A phenylalanine sits on a loop of the target, a DUF1232 domain-containing protein from Verrucomicrobiota, beside a helical surface rich in leucines and bordered by arginines and lysines. All structures and outcomes here are computed predictions, not laboratory measurements.

Target: MTAPMTAPQKRPGASGPSVPQTLDHYLSANHRDDIVGTLEYLERGSALVTPDAIQGLRRLRPALQAKIARIDSSDHLRQRLDLLALYFDEACRDGTTGTPPHCDVTFALLYFLKGFDRIPDSVPEIGLLDDALIVQTVLQRHATTLRAHWLRQRRSWPAEL

Starting binder: SSEILYEILKFIFKQVFKNVKKGISREESRKIVKKAVKKKFGDEWNDSDDDKFNLMFLPSWPFLTIGDDDDYADDDVDDLFNIFLVLFLLYLQQ

Co-folded model of the target and the binder:
């Protein structure tokens, strides 16, 4: 009784399974392939980042910083989020928004701020696991671009990301 | 049109945000918001749109638990909606 799985809804409208059954199916599938699907999830989410979402995150930047600051400053996730947030700010000021690196960074940050929590709240340390995977994926994909940006800003790239 | 859908989703999100901040239960919020949507958008909202409405109130939907995070001010709601829309569309595409 506790976890009915239904076929995914393939068509728009009301003729398929109930809405709770349809969405429950999508959420359950995401939990089963978290590692393998992280890159695909990032790519699909990044493609949906709009100018309005970017401006929304800019205005919510203080709330983002407050949430990042709750993570211990020696934590690798904290250091990576600080790096991505700085890149986000500077790309917005430079007017170089909408590029693949910027959209990926924007998605990772908005996911951290208000993203769907795939891990139950009863295990808070694990509740940041999806955040860490998405952030690591962005860094792996764009390391060259981000390092070049750091060099242009006359900053040292952190040794232990 | 897509503009009408956008305005309906934005209205729903704002109503839910207000209800969550007031501590209104999910089921009461669903009833309140459904009535408000039909009142404001009755000409654009038909019976087949009820399934789209119900997607916003699934128990596992994270934005219906906004109160678990830091206190967001009422003037943050438009910015929160713009972020929410990315995640909502992503899940609808799966």
């Amino acid at each position: 009784m506790t976890a009915p799985m239904t076929a995914p809804q393939k068509r728009p409208g009301a003729s398929g399974p109930s809405v709770p059954q349809t969405l429950d199916h999508y959420l359950s599938a995401n939990h089963r392939d978290d590692i393998v699907g992280t890159l695909e999830y990032l790519e699909r989410g990044s493609a949906l980042v709009t100018p309005d979402a970017i401006q929304g995150l800019r205005r919510l930047r203080p709330a983002l910083q407050a949430k990042i600051a709750r993570i211990d400053s020696s934590d690798h996730l904290r250091q990576r989020l600080d790096l991505l947030a700085l890149y986000f700010d500077e790309a917005c000021r430079d007017g170089t928004t909408g590029t693949p690196p910027h959209c990926d960074v924007t998605f990772a940050l908005l996911y951290f701020l208000k993203g769907f929590d795939r891990i139950p709240d009863s295990v808070p340390e694990i509740g940041l696991l999806d955040d860490a995977l998405i952030v690591q994926t962005v860094l792996q994909r764009h390391a060259t671009t981000l390092r070049a940006h750091w060099l242009r800003q006359r900053r040292s790239w952190p040794a232990e990301l | 049109s897509s503009e009408i859908l956008y305005e309906i989703l934005k209205f729903i999100f704002k109503q839910v945000f207000k209800n969550v901040k007031k501590g209104i239960s999910r089921e009461e919020s669903r009833k309140i918001v459904k009535k408000a949507v039909k009142k404001k958008f009755g000409d654009e909202w038909n019976d087949s749109d009820d399934d789209k409405f119900n997607l916003m109130f699934l128990p596992s939907w994270p934005f219906l638990t906004i109160g678990d995070d830091d206190d967001y001010a009422d003037d943050d709601v438009d910015d929160l909606f713009n972020i929410f829309l990315v995640l909502f569309l992503l899940y609808l595409q799966q």

The starting binder, the first incumbent, lays its fourth helix along this surface, while its third helix reaches that phenylalanine, target Phe116.

## Round 1: L55W/V86M/L89I

Binder Leu55 has no steady contact, Val86 rests on target Leu48, Phe107 and Leu110, and Leu89 on target Leu48. L55W/V86M/L89I is predicted to be strongly unfavorable for binding. No reliable pose emerges, perhaps because the larger side chains crowd the interface.

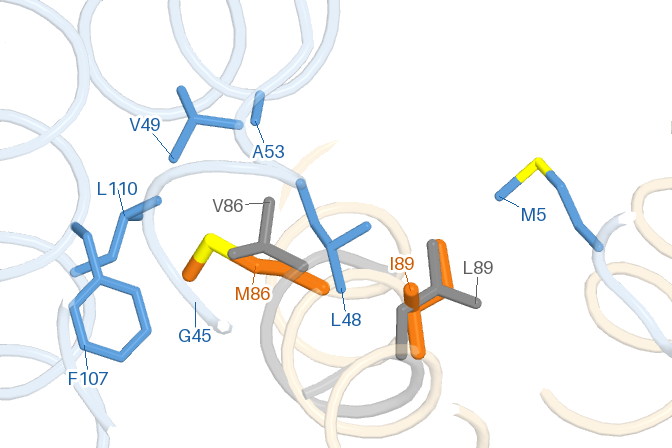
V86M/L89I near target Leu48, Phe107 and Leu110, with old side chains gray, new ones orange and target residues blue. The close-ups each come from a single predicted structure, whose polar contacts are dashed; the text goes by what most predictions agree on, which may be fewer bonds.

## Round 2: R26K/G67D/Q93N

Binder Arg26 and Gly67 lack steady contacts, and Gln93 grazes target Arg44 and Leu48. With R26K/G67D/Q93N, predicted binding improves, and this becomes the incumbent. In a shifted pose, Asp67 forms a salt bridge with target Arg118, Asn93 meets target Tyr26 and makes a backbone hydrogen bond with Arg44, and Lys26 brushes target Pro120. Binder Ser2 gains a hydrogen bond to target Asp24. The added polar pairings may explain the gain, though no change is tested alone.

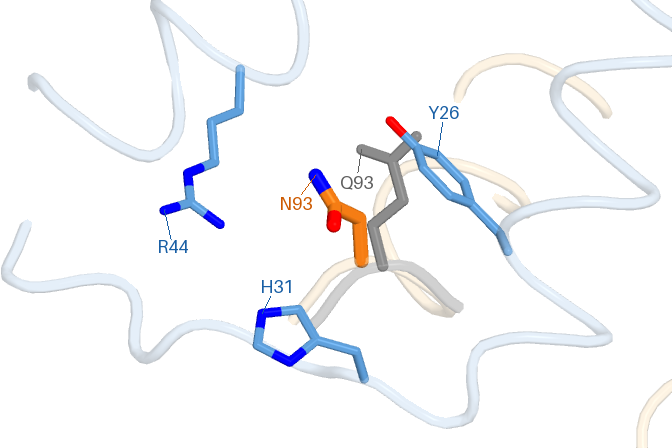
Q93N near target Tyr26 and Arg44, with the old binder laid onto the new pose.

## Round 3: F63W/D67Y/L92Y

Binder Phe63 touches target Phe116, Asp67 pairs with target Arg118, and Leu92 lies against target Tyr26 and Leu27. As for F63W/D67Y/L92Y, the binder is expected to bind much worse. Its placement is uncertain; added bulk and the removal of a charge partner are plausible causes.

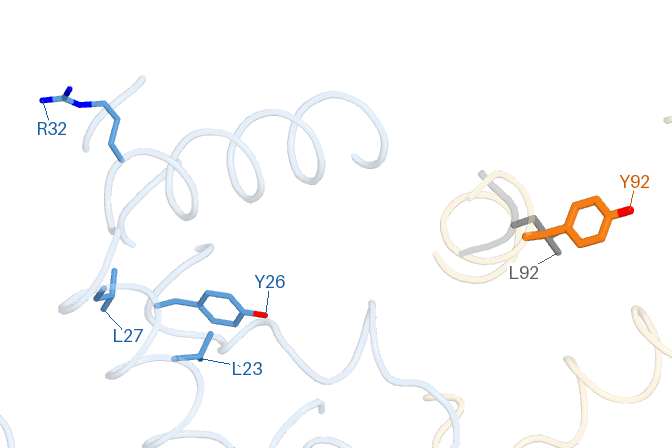
L92Y near target Leu23, Tyr26, Leu27 and Arg32.

## Round 4: K52Q/D67W/D69Q

Binder Lys52 bridges to target Asp24 and touches Leu27 and Ser28, Asp67 pairs with target Arg118, and Asp69 grazes target Arg70. K52Q/D67W/D69Q is modelled as unfavorable for binding. The pose moves, neither glutamine holds a contact, and Trp67 settles against target Ala63 and Leu113. That packing apparently cannot repay the lost salt bridges.

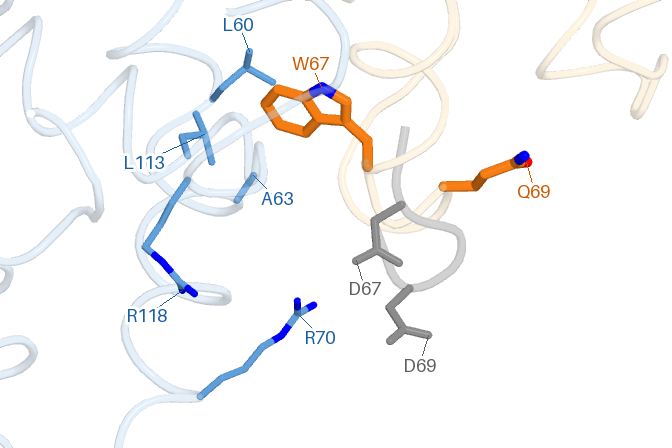
D67W/D69Q near target Ala63, Arg70, Leu113 and Arg118.

## Round 5: Y72D/L87K

Binder Tyr72 covers target Leu60 and Ala63, while Leu87 meets target Leu110, Tyr111 and Lys114. Under Y72D/L87K, predicted binding worsens sharply. No dependable pose remains. Both changes put charge against nonpolar surface, where shedding water is likely to be costly.

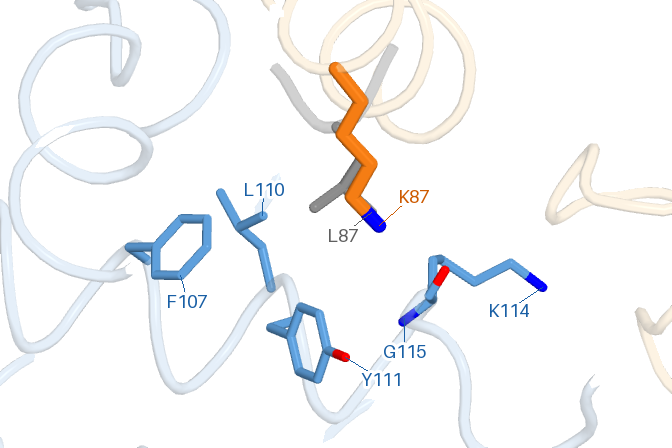
L87K near target Leu110, Tyr111 and Lys114, with the variant laid onto the earlier pose.

## Round 6: E3H/Y6N/L85E

Binder Glu3 touches target Pro20, Tyr6 spans target Val19, Pro20 and Leu23, and Leu85 meets target Val19. E3H/Y6N/L85E leaves the binder with much weaker predicted binding. None of the new residues keeps a steady contact, and the shifted binder loses its Ser2 contacts too. This nonpolar patch probably needs hydrophobic cover.

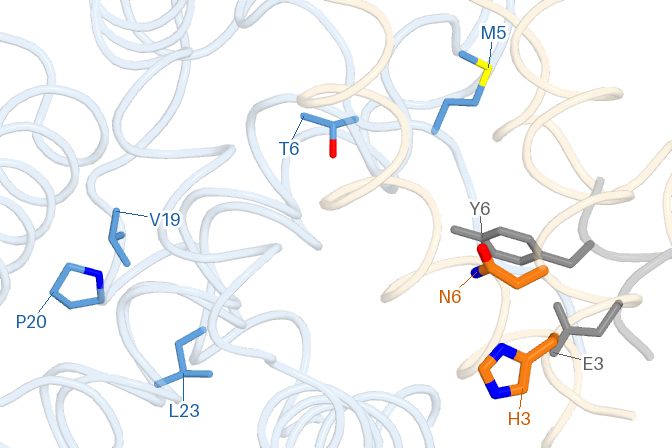
E3H/Y6N near target Val19, Pro20 and Leu23.

## Round 7: V86I/F88H

Binder Val86 nestles among target Leu48, Val49, Phe107 and Leu110, and Phe88 rests on target Leu23. V86I/F88H is computed to be highly unfavorable for binding. The complex has no trustworthy pose. As in round 1, position 86 may lack room for more than valine, although the more polar histidine could also be responsible.

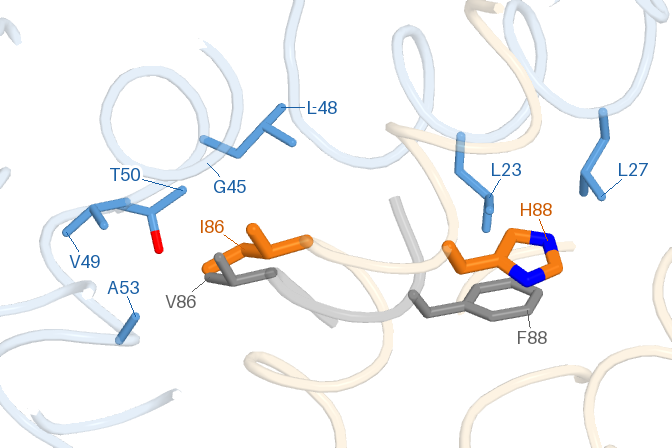
V86I/F88H near target Leu23, Leu48 and Val49, with the variant laid onto the earlier pose.

## Round 8: E3Q/P62K/D76Q

Binder Glu3 touches target Pro20, Pro62 now has no steady partner, and Asp76 lies against target Leu60. With E3Q/P62K/D76Q, predicted binding improves greatly, making this the incumbent. Gln3 loses its contact, Gln76 stays on target Leu60, and Lys62 reaches target Phe116. Binder Phe63 gains a backbone hydrogen bond with target Lys114. Replacing proline may let the backbone settle against the target loop, and neutral glutamine may suit a leucine neighbor better than aspartate does; their contributions cannot be separated.

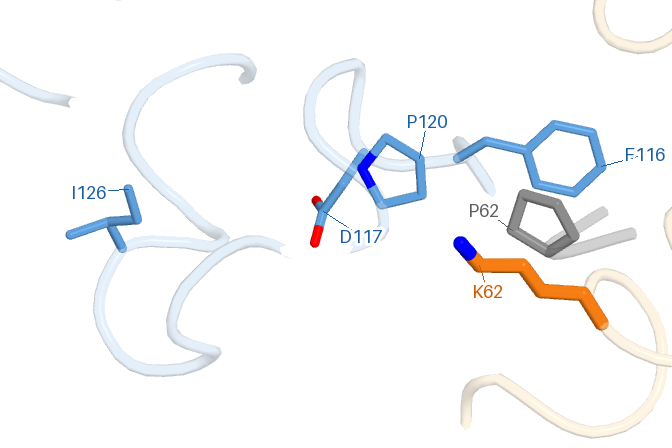
P62K near target Phe116, Asp117 and Pro120.

## Round 9: D79N/L90F

Binder Asp79 forms a salt bridge with target Arg59 beside Gly56 and Leu60. Binder Leu90 fits among target Tyr41, Arg44, Gly45, Leu48 and Phe107. As for D79N/L90F, the binder ends up with far poorer predicted binding. No convincing pose appears. Asparagine gives up the charge, and phenylalanine may overfill the hollow at target Gly45.

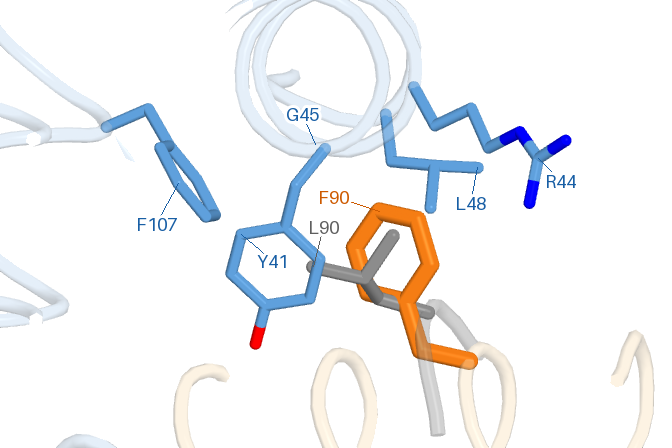
L90F near target Tyr41, Gly45 and Phe107, with the variant laid onto the earlier pose.

## Round 10: F63D/D79L/N82K

Binder Phe63 engages target Lys114 and Phe116, Asp79 pairs with target Arg59, and Asn82 touches target Asp52. F63D/D79L/N82K is predicted to be very unfavorable for binding. The pose is unresolved. Any attraction between Lys82 and target Asp52 seems insufficient to offset losing an aromatic ring and the acid at 79.

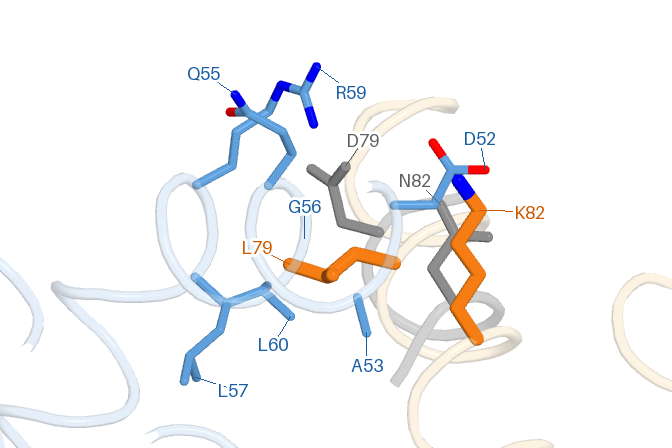
D79L/N82K near target Asp52, Arg59 and Leu60, with the variant laid onto the earlier pose.

## Round 11: K62Y/D79G/L80F

Binder Lys62 leans on target Phe116, Asp79 bridges to target Arg59, and Leu80 touches target Leu60. After K62Y/D79G/L80F, modelled binding worsens severely. Again the binder cannot be placed reliably. Asparagine, leucine and glycine at 79 share this result, which suggests the salt bridge matters, though each comes with other changes.

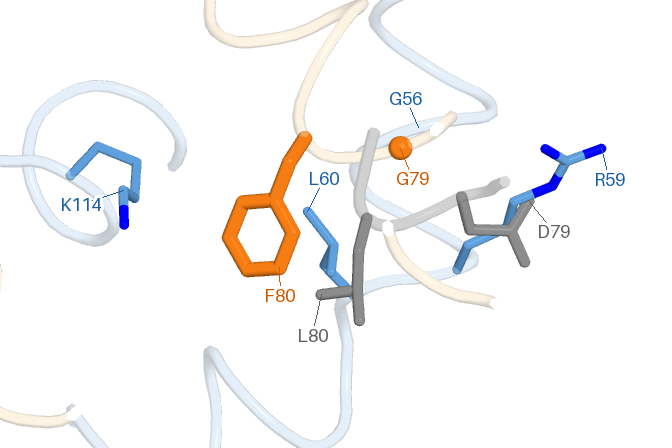
D79G/L80F near target Gly56, Arg59 and Leu60.

## Round 12: I66F/Y72K/L90M

Binder Ile66 skims target Lys114 and Gly115, Tyr72 covers target Leu60 and Ala63, and Leu90 occupies the hollow at target Gly45. Given I66F/Y72K/L90M, the binder is expected to bind far worse. Met90 keeps leucine's partners and Phe66 reaches target Leu60, but Lys72 makes no steady contact. The pose shifts, pulling binder Lys62 and Phe63 off target Phe116. Losing the tyrosine and that hold on the loop may account for the drop.

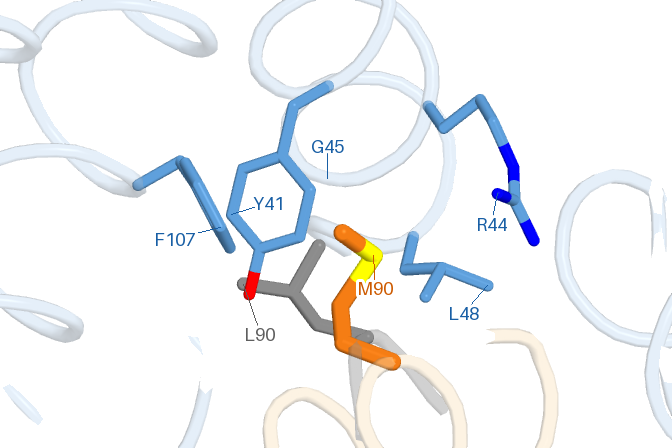
L90M near target Tyr41, Gly45 and Phe107, with the old binder laid onto the new pose.

## Round 13: P59N/Q76N/L80R

Binder Pro59 rests on target Phe116, while Gln76 and Leu80 both touch target Leu60. P59N/Q76N/L80R is strongly unfavorable for predicted binding. Asn59 only grazes target Phe116, and Asn76 only brushes target Arg59. Arg80 keeps the Leu60 contact but brings positive charge near that target arginine. Binder Val86 and Leu87 lose target Phe107 and Leu110, respectively, suggesting a loosened hydrophobic center.

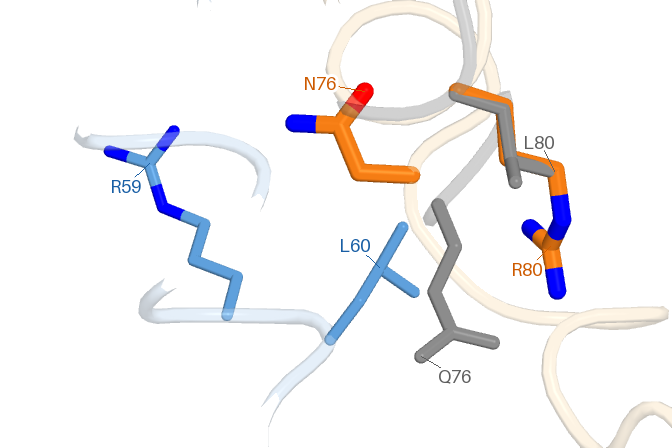
Q76N/L80R near target Arg59 and Leu60, with the old binder laid onto the new pose.

## Round 14: F63K/D67A/I83V

Binder Phe63 engages target Lys114 and Phe116, Asp67 now just grazes target Lys67, and Ile83 sits against target Leu57 and Leu110. With F63K/D67A/I83V, computed binding falls steeply. In a shifted pose, Lys63 bridges to target Asp117 but leaves Phe116, Ala67 has no steady partner, and Val83 touches its surroundings only lightly. The new salt bridge seems a poor exchange for close nonpolar packing.

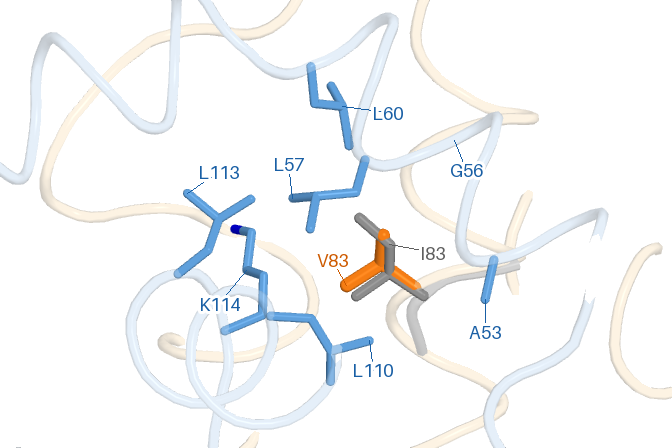
I83V near target Leu57, Leu60 and Leu110.

## Round 15: L55I/N93Q

Binder Leu55 has no steady contact, and Asn93 now only brushes target Arg44. As for L55I/N93Q, the binder ends up with better predicted binding and becomes the incumbent. Ile55 reaches target Leu27. Gln93, the starting residue restored, lies against target Tyr26 and forms a backbone-to-backbone hydrogen bond with Asp33. Either addition could explain the gain, which comes despite binder Leu90 losing target Leu48.

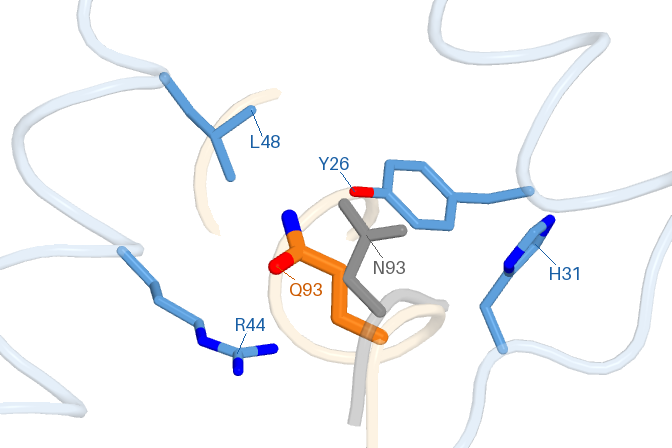
N93Q near target Tyr26, His31 and Arg44, with the old binder laid onto the new pose.

## Round 16: L90M/L92F

Binder Leu90 touches target Tyr41, Arg44, Gly45 and Phe107. Binder Leu92 meets target Tyr26 and Leu27 and makes a backbone hydrogen bond with Arg32. L90M/L92F is predicted to be heavily unfavorable for binding. Met90 trades target Phe107 for Leu48, while Phe92 gives up leucine's contacts and merely skims target Thr22. As in round 3, an aromatic ring may fit poorly at 92.

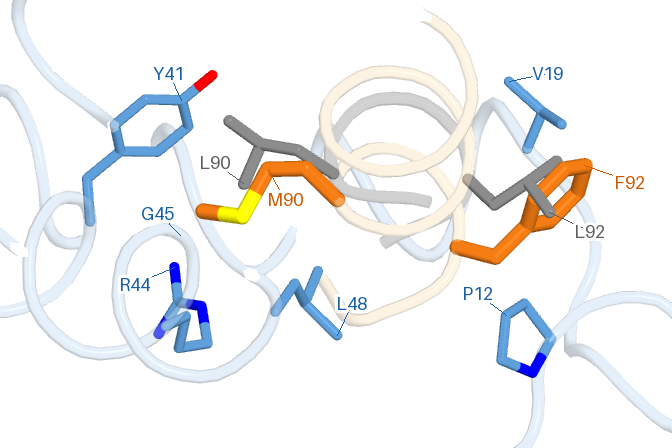
L90M/L92F near target Val19, Tyr41, Arg44 and Leu48, with the old binder laid onto the new pose.

## What the predictions favor

The best design is that of round 15, which carries E3Q/R26K/L55I/P62K/G67D/D76Q. Its modelled interface is confident, and its predicted binding is far better than that of the start.

Final binder: SSQILYEILKFIFKQVFKNVKKGISKEESRKIVKKAVKKKFGDEWNDSDDDKFNIMFLPSWKFLTIDDDDDYADDQVDDLFNIFLVLFLLYLQQ

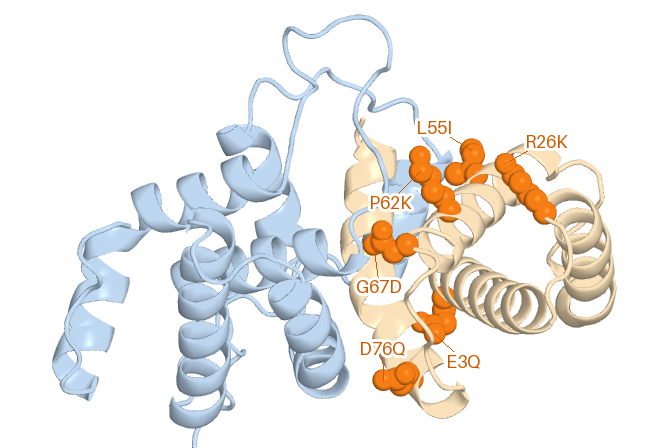
The whole final complex, with the target pale blue, the binder pale orange and side chains that differ from the start as orange spheres.

Because changes always come in groups, individual preferences are inferences. The predictions favor a closely fitted aliphatic face on the binder's fourth helix: Ile83, Val86 and Leu87 around target Leu110, Leu90 over target Gly45, and Leu92 against target Tyr26 and Leu27, with Ile55 and Gln93 alongside.

Around that center, they favor binder Pro59, Lys62 and Phe63 on target Phe116, and binder Tyr72, Gln76 and Leu80 over target Leu60. Hydrophobic binder Tyr6, Leu85 and Phe88 cover the patch at target Val19 and Leu23. Acids suit the basic rim, especially binder Asp79 opposite target Arg59, with Asp67 and Asp70 near target Lys67 and Arg70.

The predictions argue against enlarging binder positions 86, 90 or 92, placing charge at 63, 72, 80, 85 or 87, and removing the acid at 79.